# A minibinder against a LuxR-type helix-turn-helix domain

The target was an HTH luxR-type domain-containing protein from Alphaproteobacteria, of which the sequence here may be just one domain.

Target sequence: MLTKRETECLTWVASGKTAWEVAQILSISESTVIFHIENAKKKLAAATVTHAVALAVGRRLISIDLGL

The site centered on a helical surface running from the target's Val49 to Arg59. A stretch from Val13 to Glu21 lay on one flank, while Arg60 and a hydrophobic tail (Ile64, Leu66 and Leu68) completed the site. The binder, a helical protein of 93 residues, faced it with helices 2 and 3.

Starting binder: SEEEVEELKEKLRRLFEKLNRLLERLEKNPDEIKEEDIVEAIEVFVEIIMVFKQLEREAGGPSAFEDSIARRIRKAKKRLEKINEAFEKRKQS

Every structure and binding effect described here was computed, not measured. Each variant was made by mutating the running best, initially the starting binder, and was compared with it.

## The first half of helix 2

The first variant changed glutamate 43 to aspartate. Judged against the running best, its predicted hold on the target was far looser. Glu43 had packed against and hydrogen-bonded to the target's Thr50 and His51. Asp43, one methylene shorter, kept the Thr50 bond but rested on Ala54 instead, suggesting that reach mattered here.

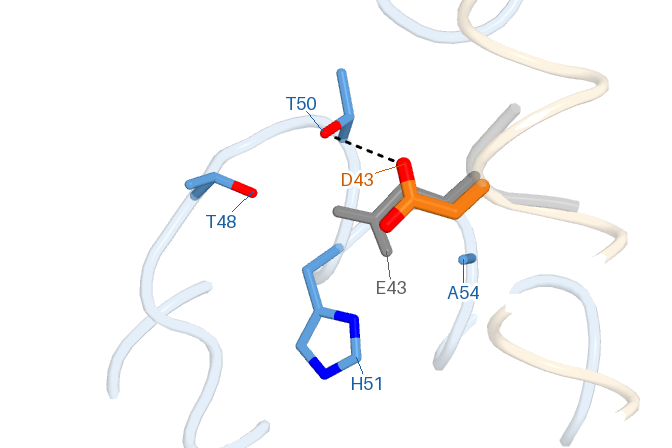
Glutamate 43 to aspartate near target Thr50, His51 and Ala54, with the old side chain gray, the new one orange and target residues blue. Here and below, any dashes link polar atoms that lie close in one sampled model; the text follows the consensus of the predictions, so the two can differ.

Upon mutation of isoleucine 42 to valine, glutamate 43 to asparagine, arginine 57 to tyrosine and glutamate 88 to tyrosine, the modelled complex formed far less readily. The original residues had met the target's Ala54 and Val57, Thr50 and His51, Glu21, and Arg60, respectively. The variant could not be placed reliably, leaving the cause unresolved.

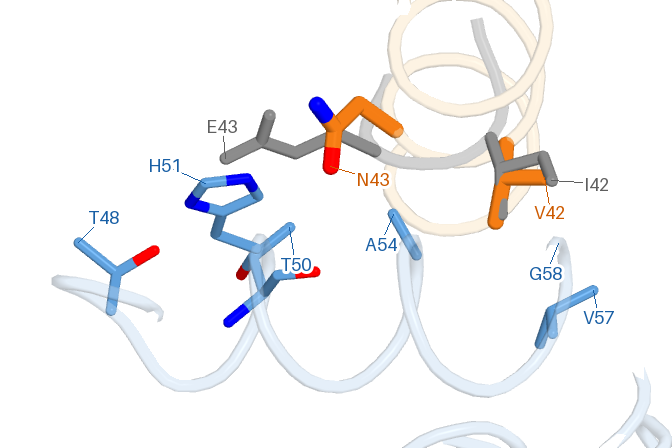
Glutamate 43 to asparagine and isoleucine 42 to valine near target Thr50, His51, Ala54 and Val57.

Binding was evaluated for glutamate 35 to glutamine, which was predicted to help. The neutral amide gave up a salt bridge to the target's Arg59 and only grazed Gly58. Meanwhile, binder Glu43 gained packing on the target's Ala54 and lost its bond to Thr50. These contacts did not readily explain the gain, but the variant became the running best.

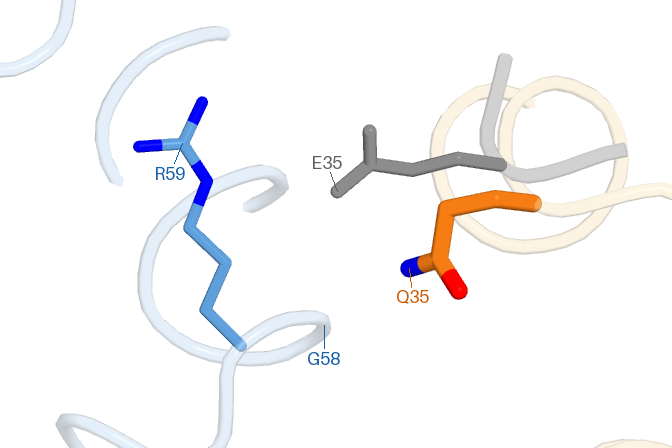
Glutamate 35 to glutamine near target Gly58 and Arg59.

## Along the length of helix 2

The thing to know about combining glutamine 35 to leucine, phenylalanine 52 to histidine, lysine 53 to arginine and arginine 57 to isoleucine was that it greatly weakened the predicted interaction. Leu35 packed on the target's Gly58, while His52 lost a faint contact with Leu68. Arg53 took over the salt bridge to the target's Glu21, but Ile57 could not replace arginine's hydrogen bond to the Gly16 backbone. No single mutation could be blamed.

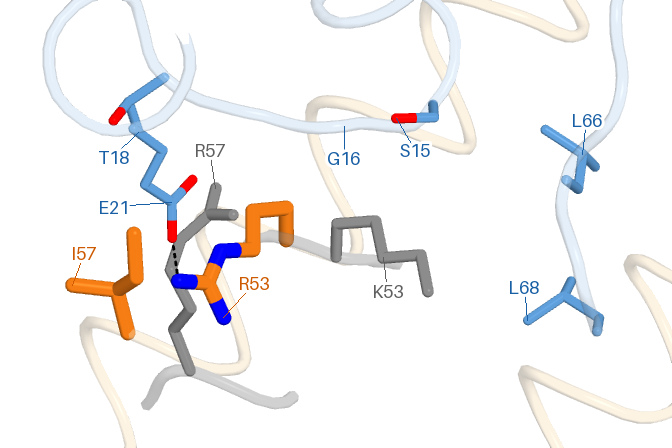
Lysine 53 to arginine and arginine 57 to isoleucine near target Gly16, Thr18 and Glu21.

Another variant combined isoleucine 42 to leucine, glutamate 43 to aspartate, phenylalanine 52 to isoleucine and lysine 77 to alanine. Its computed hold was much looser than that of the running best. Alanine removed most of a side chain that had lain on the target's Leu66, but without a trustworthy model of the complex, the new contacts were unknown.

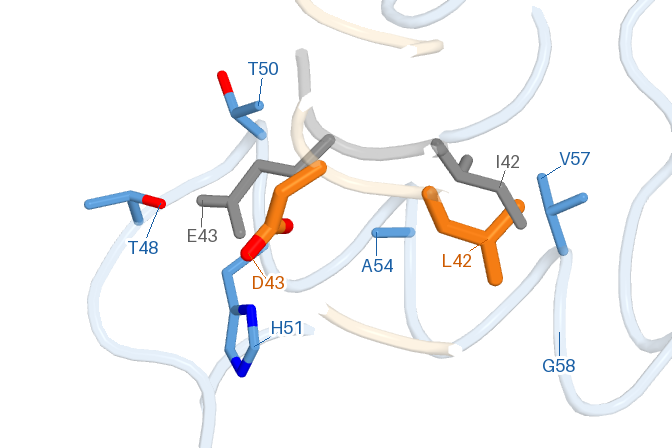
Glutamate 43 to aspartate and isoleucine 42 to leucine near target Thr50, His51, Ala54 and Val57.

Upon mutation of glutamate 43 to aspartate alone, now alongside Gln35, the complex was predicted to form far less readily. Asp43 hydrogen-bonded to the target's Thr50 and His51 but packed on neither, and binder Val39 lost its contact with the target's Ala54. Hydrogen bonds apparently did not make up for lost packing.

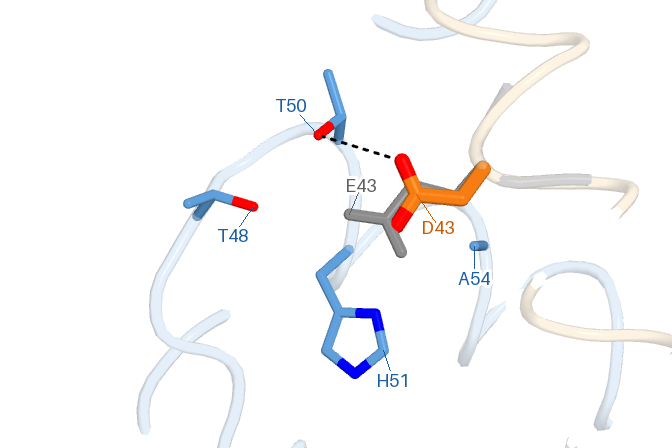
Glutamate 43 to aspartate near target Thr50, His51 and Ala54.

Evaluated next was methionine 50 to glutamine, which hurt predicted binding. Met50 had packed on the target's Val13, whereas Gln50 merely brushed Val13, Gly16 and Thr50. Binder Arg57 also lost its bond to the target's Gly16. A polar amide was probably a poor substitute for a thioether beside valine's methyl groups.

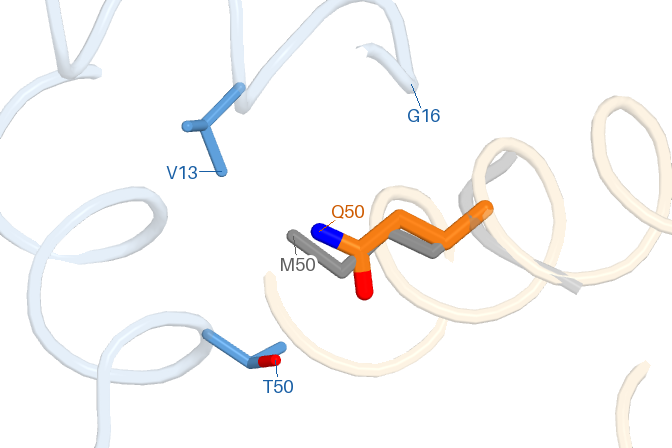
Methionine 50 to glutamine near target Val13, Gly16 and Thr50.

The mutation of arginine 57 to lysine weakened the computed interaction. Arginine had both bonded to the target's Gly16 backbone and paired with Glu21, while lysine made only glancing contact with Thr18 and Glu21. The charge was unchanged, so the reach and multiple hydrogen-bond donors of the guanidinium group were likely what counted.

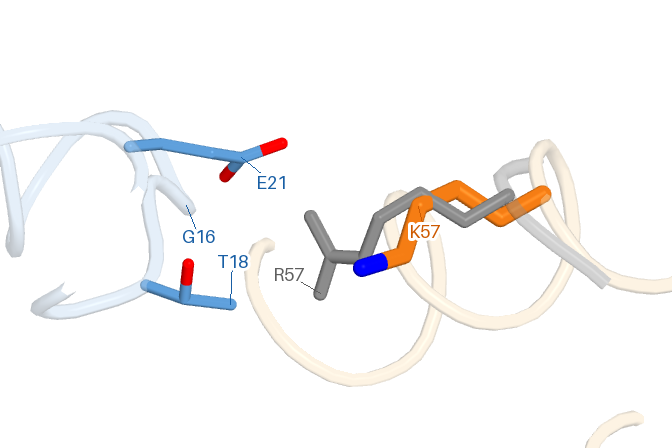
Arginine 57 to lysine near target Gly16, Thr18 and Glu21.

## The target's tail and the flanking polar contacts

With arginine 74 to glutamate, in helix 3, the predicted hold was looser than the running best's. Arg74 had packed on the target's Leu68 and hydrogen-bonded to its backbone. Glu74 made no lasting contact, and binder Arg57 lost its salt bridge. Leu68 ended the target chain, so an acid may have been unwelcome near the terminal carboxylate.

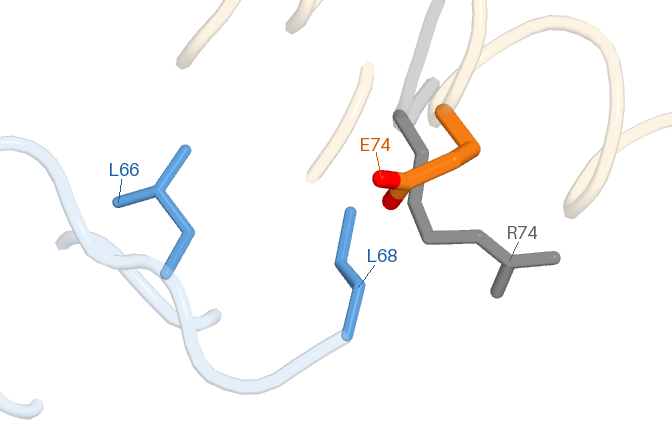
Arginine 74 to glutamate near target Leu66 and Leu68.

Upon mutation of phenylalanine 52 to valine, the modelled complex formed less readily. The ring had only skimmed the target's Leu68, yet its removal also cost binder Arg74 its bond to that residue. Phe52 may have supported the surrounding structure more than its slight contact implied.

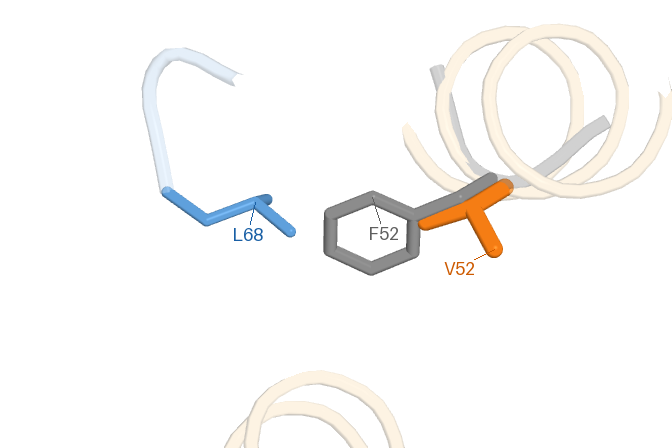
Phenylalanine 52 to valine near target Leu68.

Binding was computed for glutamate 43 to lysine, which hurt it badly. Lys43 still packed on the target's Thr50, His51 and Ala54, but the His51 hydrogen bond disappeared, as did binder Val39's contact with Ala54. Length alone evidently fell short, perhaps because lysine cannot accept a hydrogen bond as a carboxylate can.

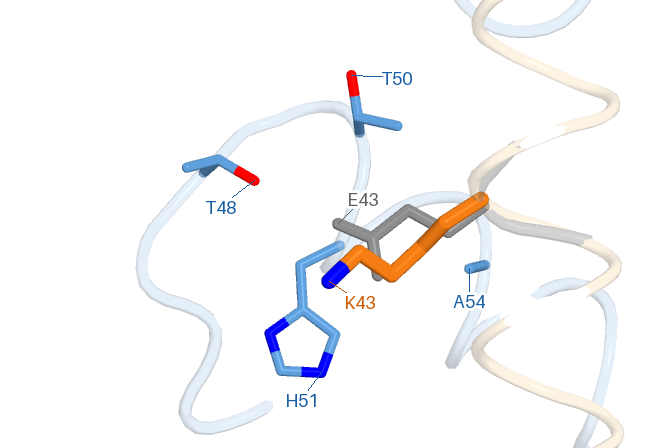
Glutamate 43 to lysine near target Thr50, His51 and Ala54.

The thing to know about arginine 57 to glycine was that it sharply weakened the predicted interaction. With no side chain, the position lost the target's Gly16 and Glu21 altogether, and binder Arg74 lost its bond to the target's Leu68. Glycine also tends to destabilize helices, which may explain why it cost more than lysine.

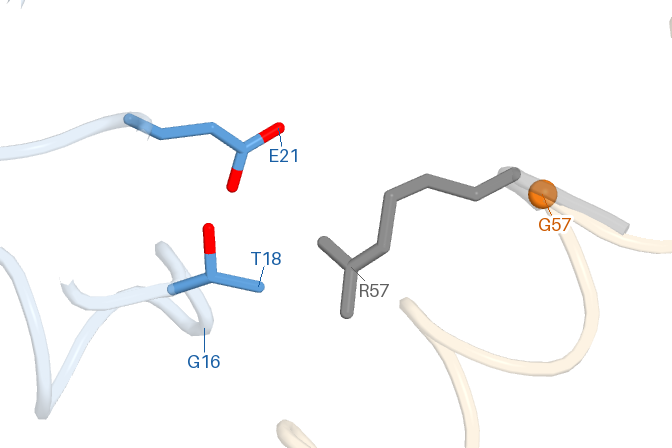
Arginine 57 to glycine near target Gly16, Thr18 and Glu21.

Judged against the running best, the asparagine 84 to glutamine variant had a firmer predicted hold. Asn84, in helix 3, had hardly reached the target's Arg60. Gln84 packed against it and hydrogen-bonded to the Gly58 backbone, probably thanks to the extra methylene. Binder Glu88 also gained a salt bridge to Arg60, and Glu43 a bond to the target's His51 backbone. This variant became the running best.

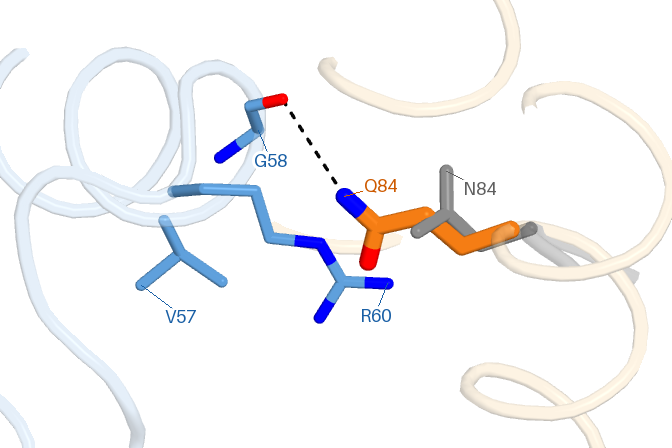
Asparagine 84 to glutamine near target Val57, Gly58 and Arg60.

## The central patch around target Thr50 and Ala54

Upon mutation of glutamate 43 to aspartate in this new background, the complex was expected to form less readily. Asp43 kept a hydrogen bond to the target's His51 and contact with Ala54, but lost the backbone bond and the packing on Thr50 and His51. The penalty was milder than before, though the pattern was similar.

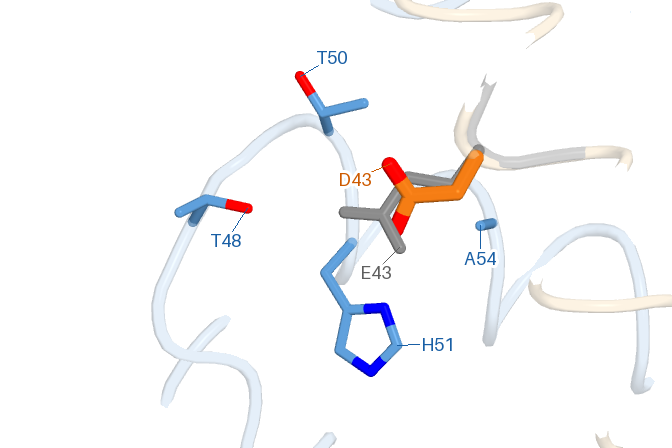
Glutamate 43 to aspartate near target Thr50, His51 and Ala54.

Binding was evaluated for isoleucine 42 to methionine, methionine 50 to threonine, lysine 53 to glutamine and glutamine 84 to tryptophan, which together were predicted to hurt it severely. These positions had spanned the site from the target's Gly16 to Arg60. No dependable arrangement of the complex emerged, so contacts offered no explanation.

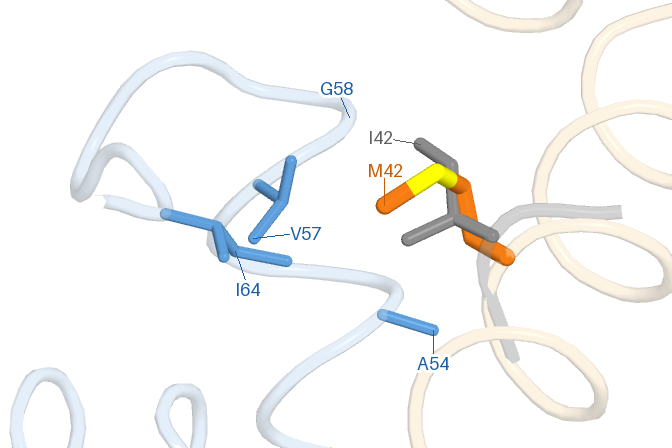
Isoleucine 42 to methionine near target Ala54, Val57, Gly58 and Ile64.

The mutation of methionine 50 to phenylalanine left the predicted interaction about the same. The ring packed on the target's Val13, Gly16 and Thr50, which methionine only brushed in this background, but binder Ile49 lost contact with the target's Ser15. Gains and losses may have offset each other, and Met50 stayed.

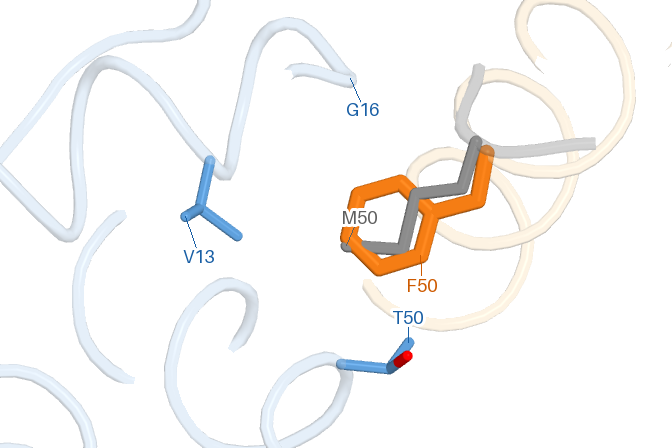
Methionine 50 to phenylalanine near target Val13, Gly16 and Thr50.

With isoleucine 42 to leucine, the computed hold was neither firmer nor looser than the running best's. Leucine packed on the target's Ala54 and Val57 as its isomer had, suggesting that this hydrophobic surface tolerated either branching pattern. Ile42 was retained.

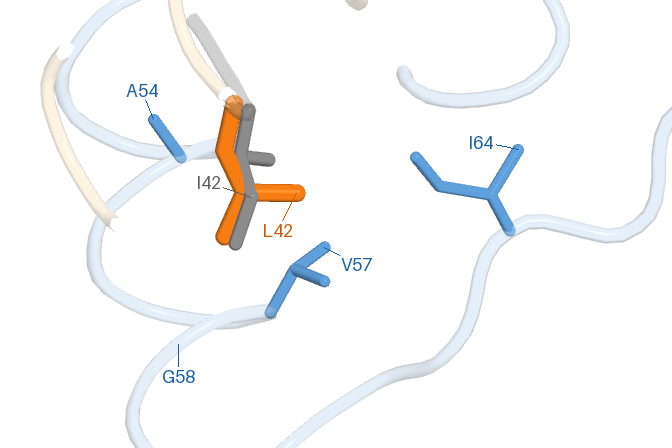
Isoleucine 42 to leucine near target Ala54 and Val57.

Upon mutation of glutamate 43 to aspartate, glutamate 47 to glutamine, methionine 50 to phenylalanine and isoleucine 73 to methionine, the modelled complex formed more readily. This time Asp43 packed on the target's Thr50 and His51 while hydrogen-bonding to Thr50. Gln47 settled against Thr50, which glutamate had only grazed, and Phe50 covered the target's Val13, Gly16, Val49 and Thr50. Met73 preserved isoleucine's packing on the target's Leu66 and Leu68.

Aspartate alone had been harmful and phenylalanine alone neutral, so the new neighbors may have helped seat the shorter acid. No one mutation could be credited, and all four entered the running best.

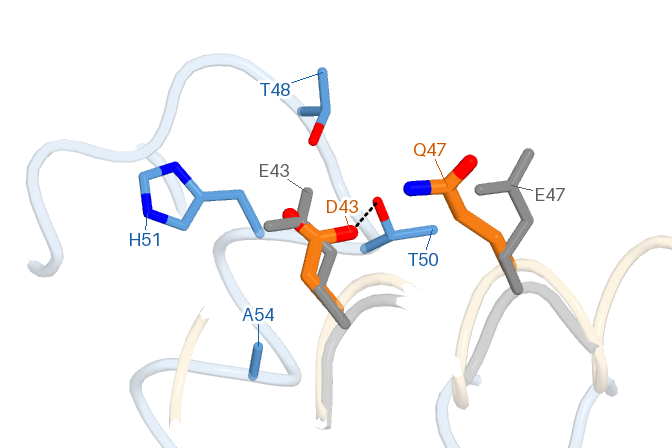
Glutamate 43 to aspartate and glutamate 47 to glutamine near target Thr50, His51 and Ala54.

Binding was evaluated for arginine 13 to glycine, lysine 34 to glutamate, phenylalanine 50 to isoleucine and lysine 75 to arginine, which together neither helped nor hurt it in the prediction. Only position 50 steadily touched the target, and isoleucine lay more lightly than the ring on Val13, Gly16 and Thr50. Hydrophobic character may have mattered more there than exact shape. The running best was unchanged.

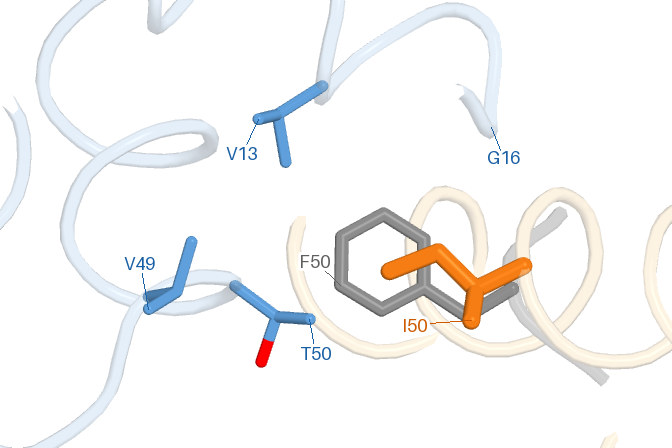
Phenylalanine 50 to isoleucine near target Val13, Gly16, Val49 and Thr50.

## What the target wanted from a binder

The best design overall carried Gln35, Asp43, Gln47, Phe50, Met73 and Gln84. It was predicted to bind far better than the starting binder, with a confidently modelled interface.

Final binder: SEEEVEELKEKLRRLFEKLNRLLERLEKNPDEIKQEDIVEAIDVFVQIIFVFKQLEREAGGPSAFEDSIARRMRKAKKRLEKIQEAFEKRKQS

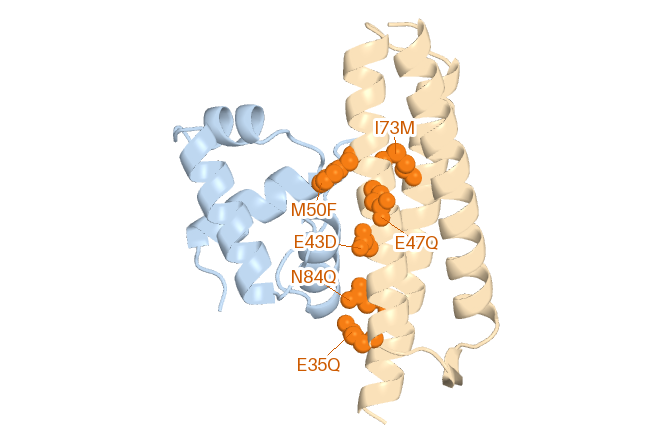
The whole final complex, with the target pale blue, the binder pale orange and side chains that differ from the start as orange spheres.

The predictions favored a hydrophobic center. Binder Val39, Ile42 and Val46 covered the target's central helix, while Phe45, Ile49, Ala70, Met73 and the stem of Lys77 met its tail, though most of these were never varied alone. Position 42 accepted isoleucine or leucine, position 50 suited methionine or phenylalanine, and position 52 preferred phenylalanine to valine.

Around that center, they favored polar side chains with enough reach: Arg57 for the target's Gly16 and Glu21, Arg74 near its chain end, and Gln84 for Gly58 and Arg60. Glutamine also outdid glutamate at position 35, and in the final model it bonded to the target's Gly58 backbone. Position 43 called for an acid that both packed and hydrogen-bonded at the target's Thr50 and His51. Glutamate was the safer choice, with aspartate succeeding only alongside Gln47, Phe50 and Met73.

The predictions argued against lysine or an unaccompanied aspartate at 43, glutamine at 50, lysine or glycine at 57, and glutamate at 74.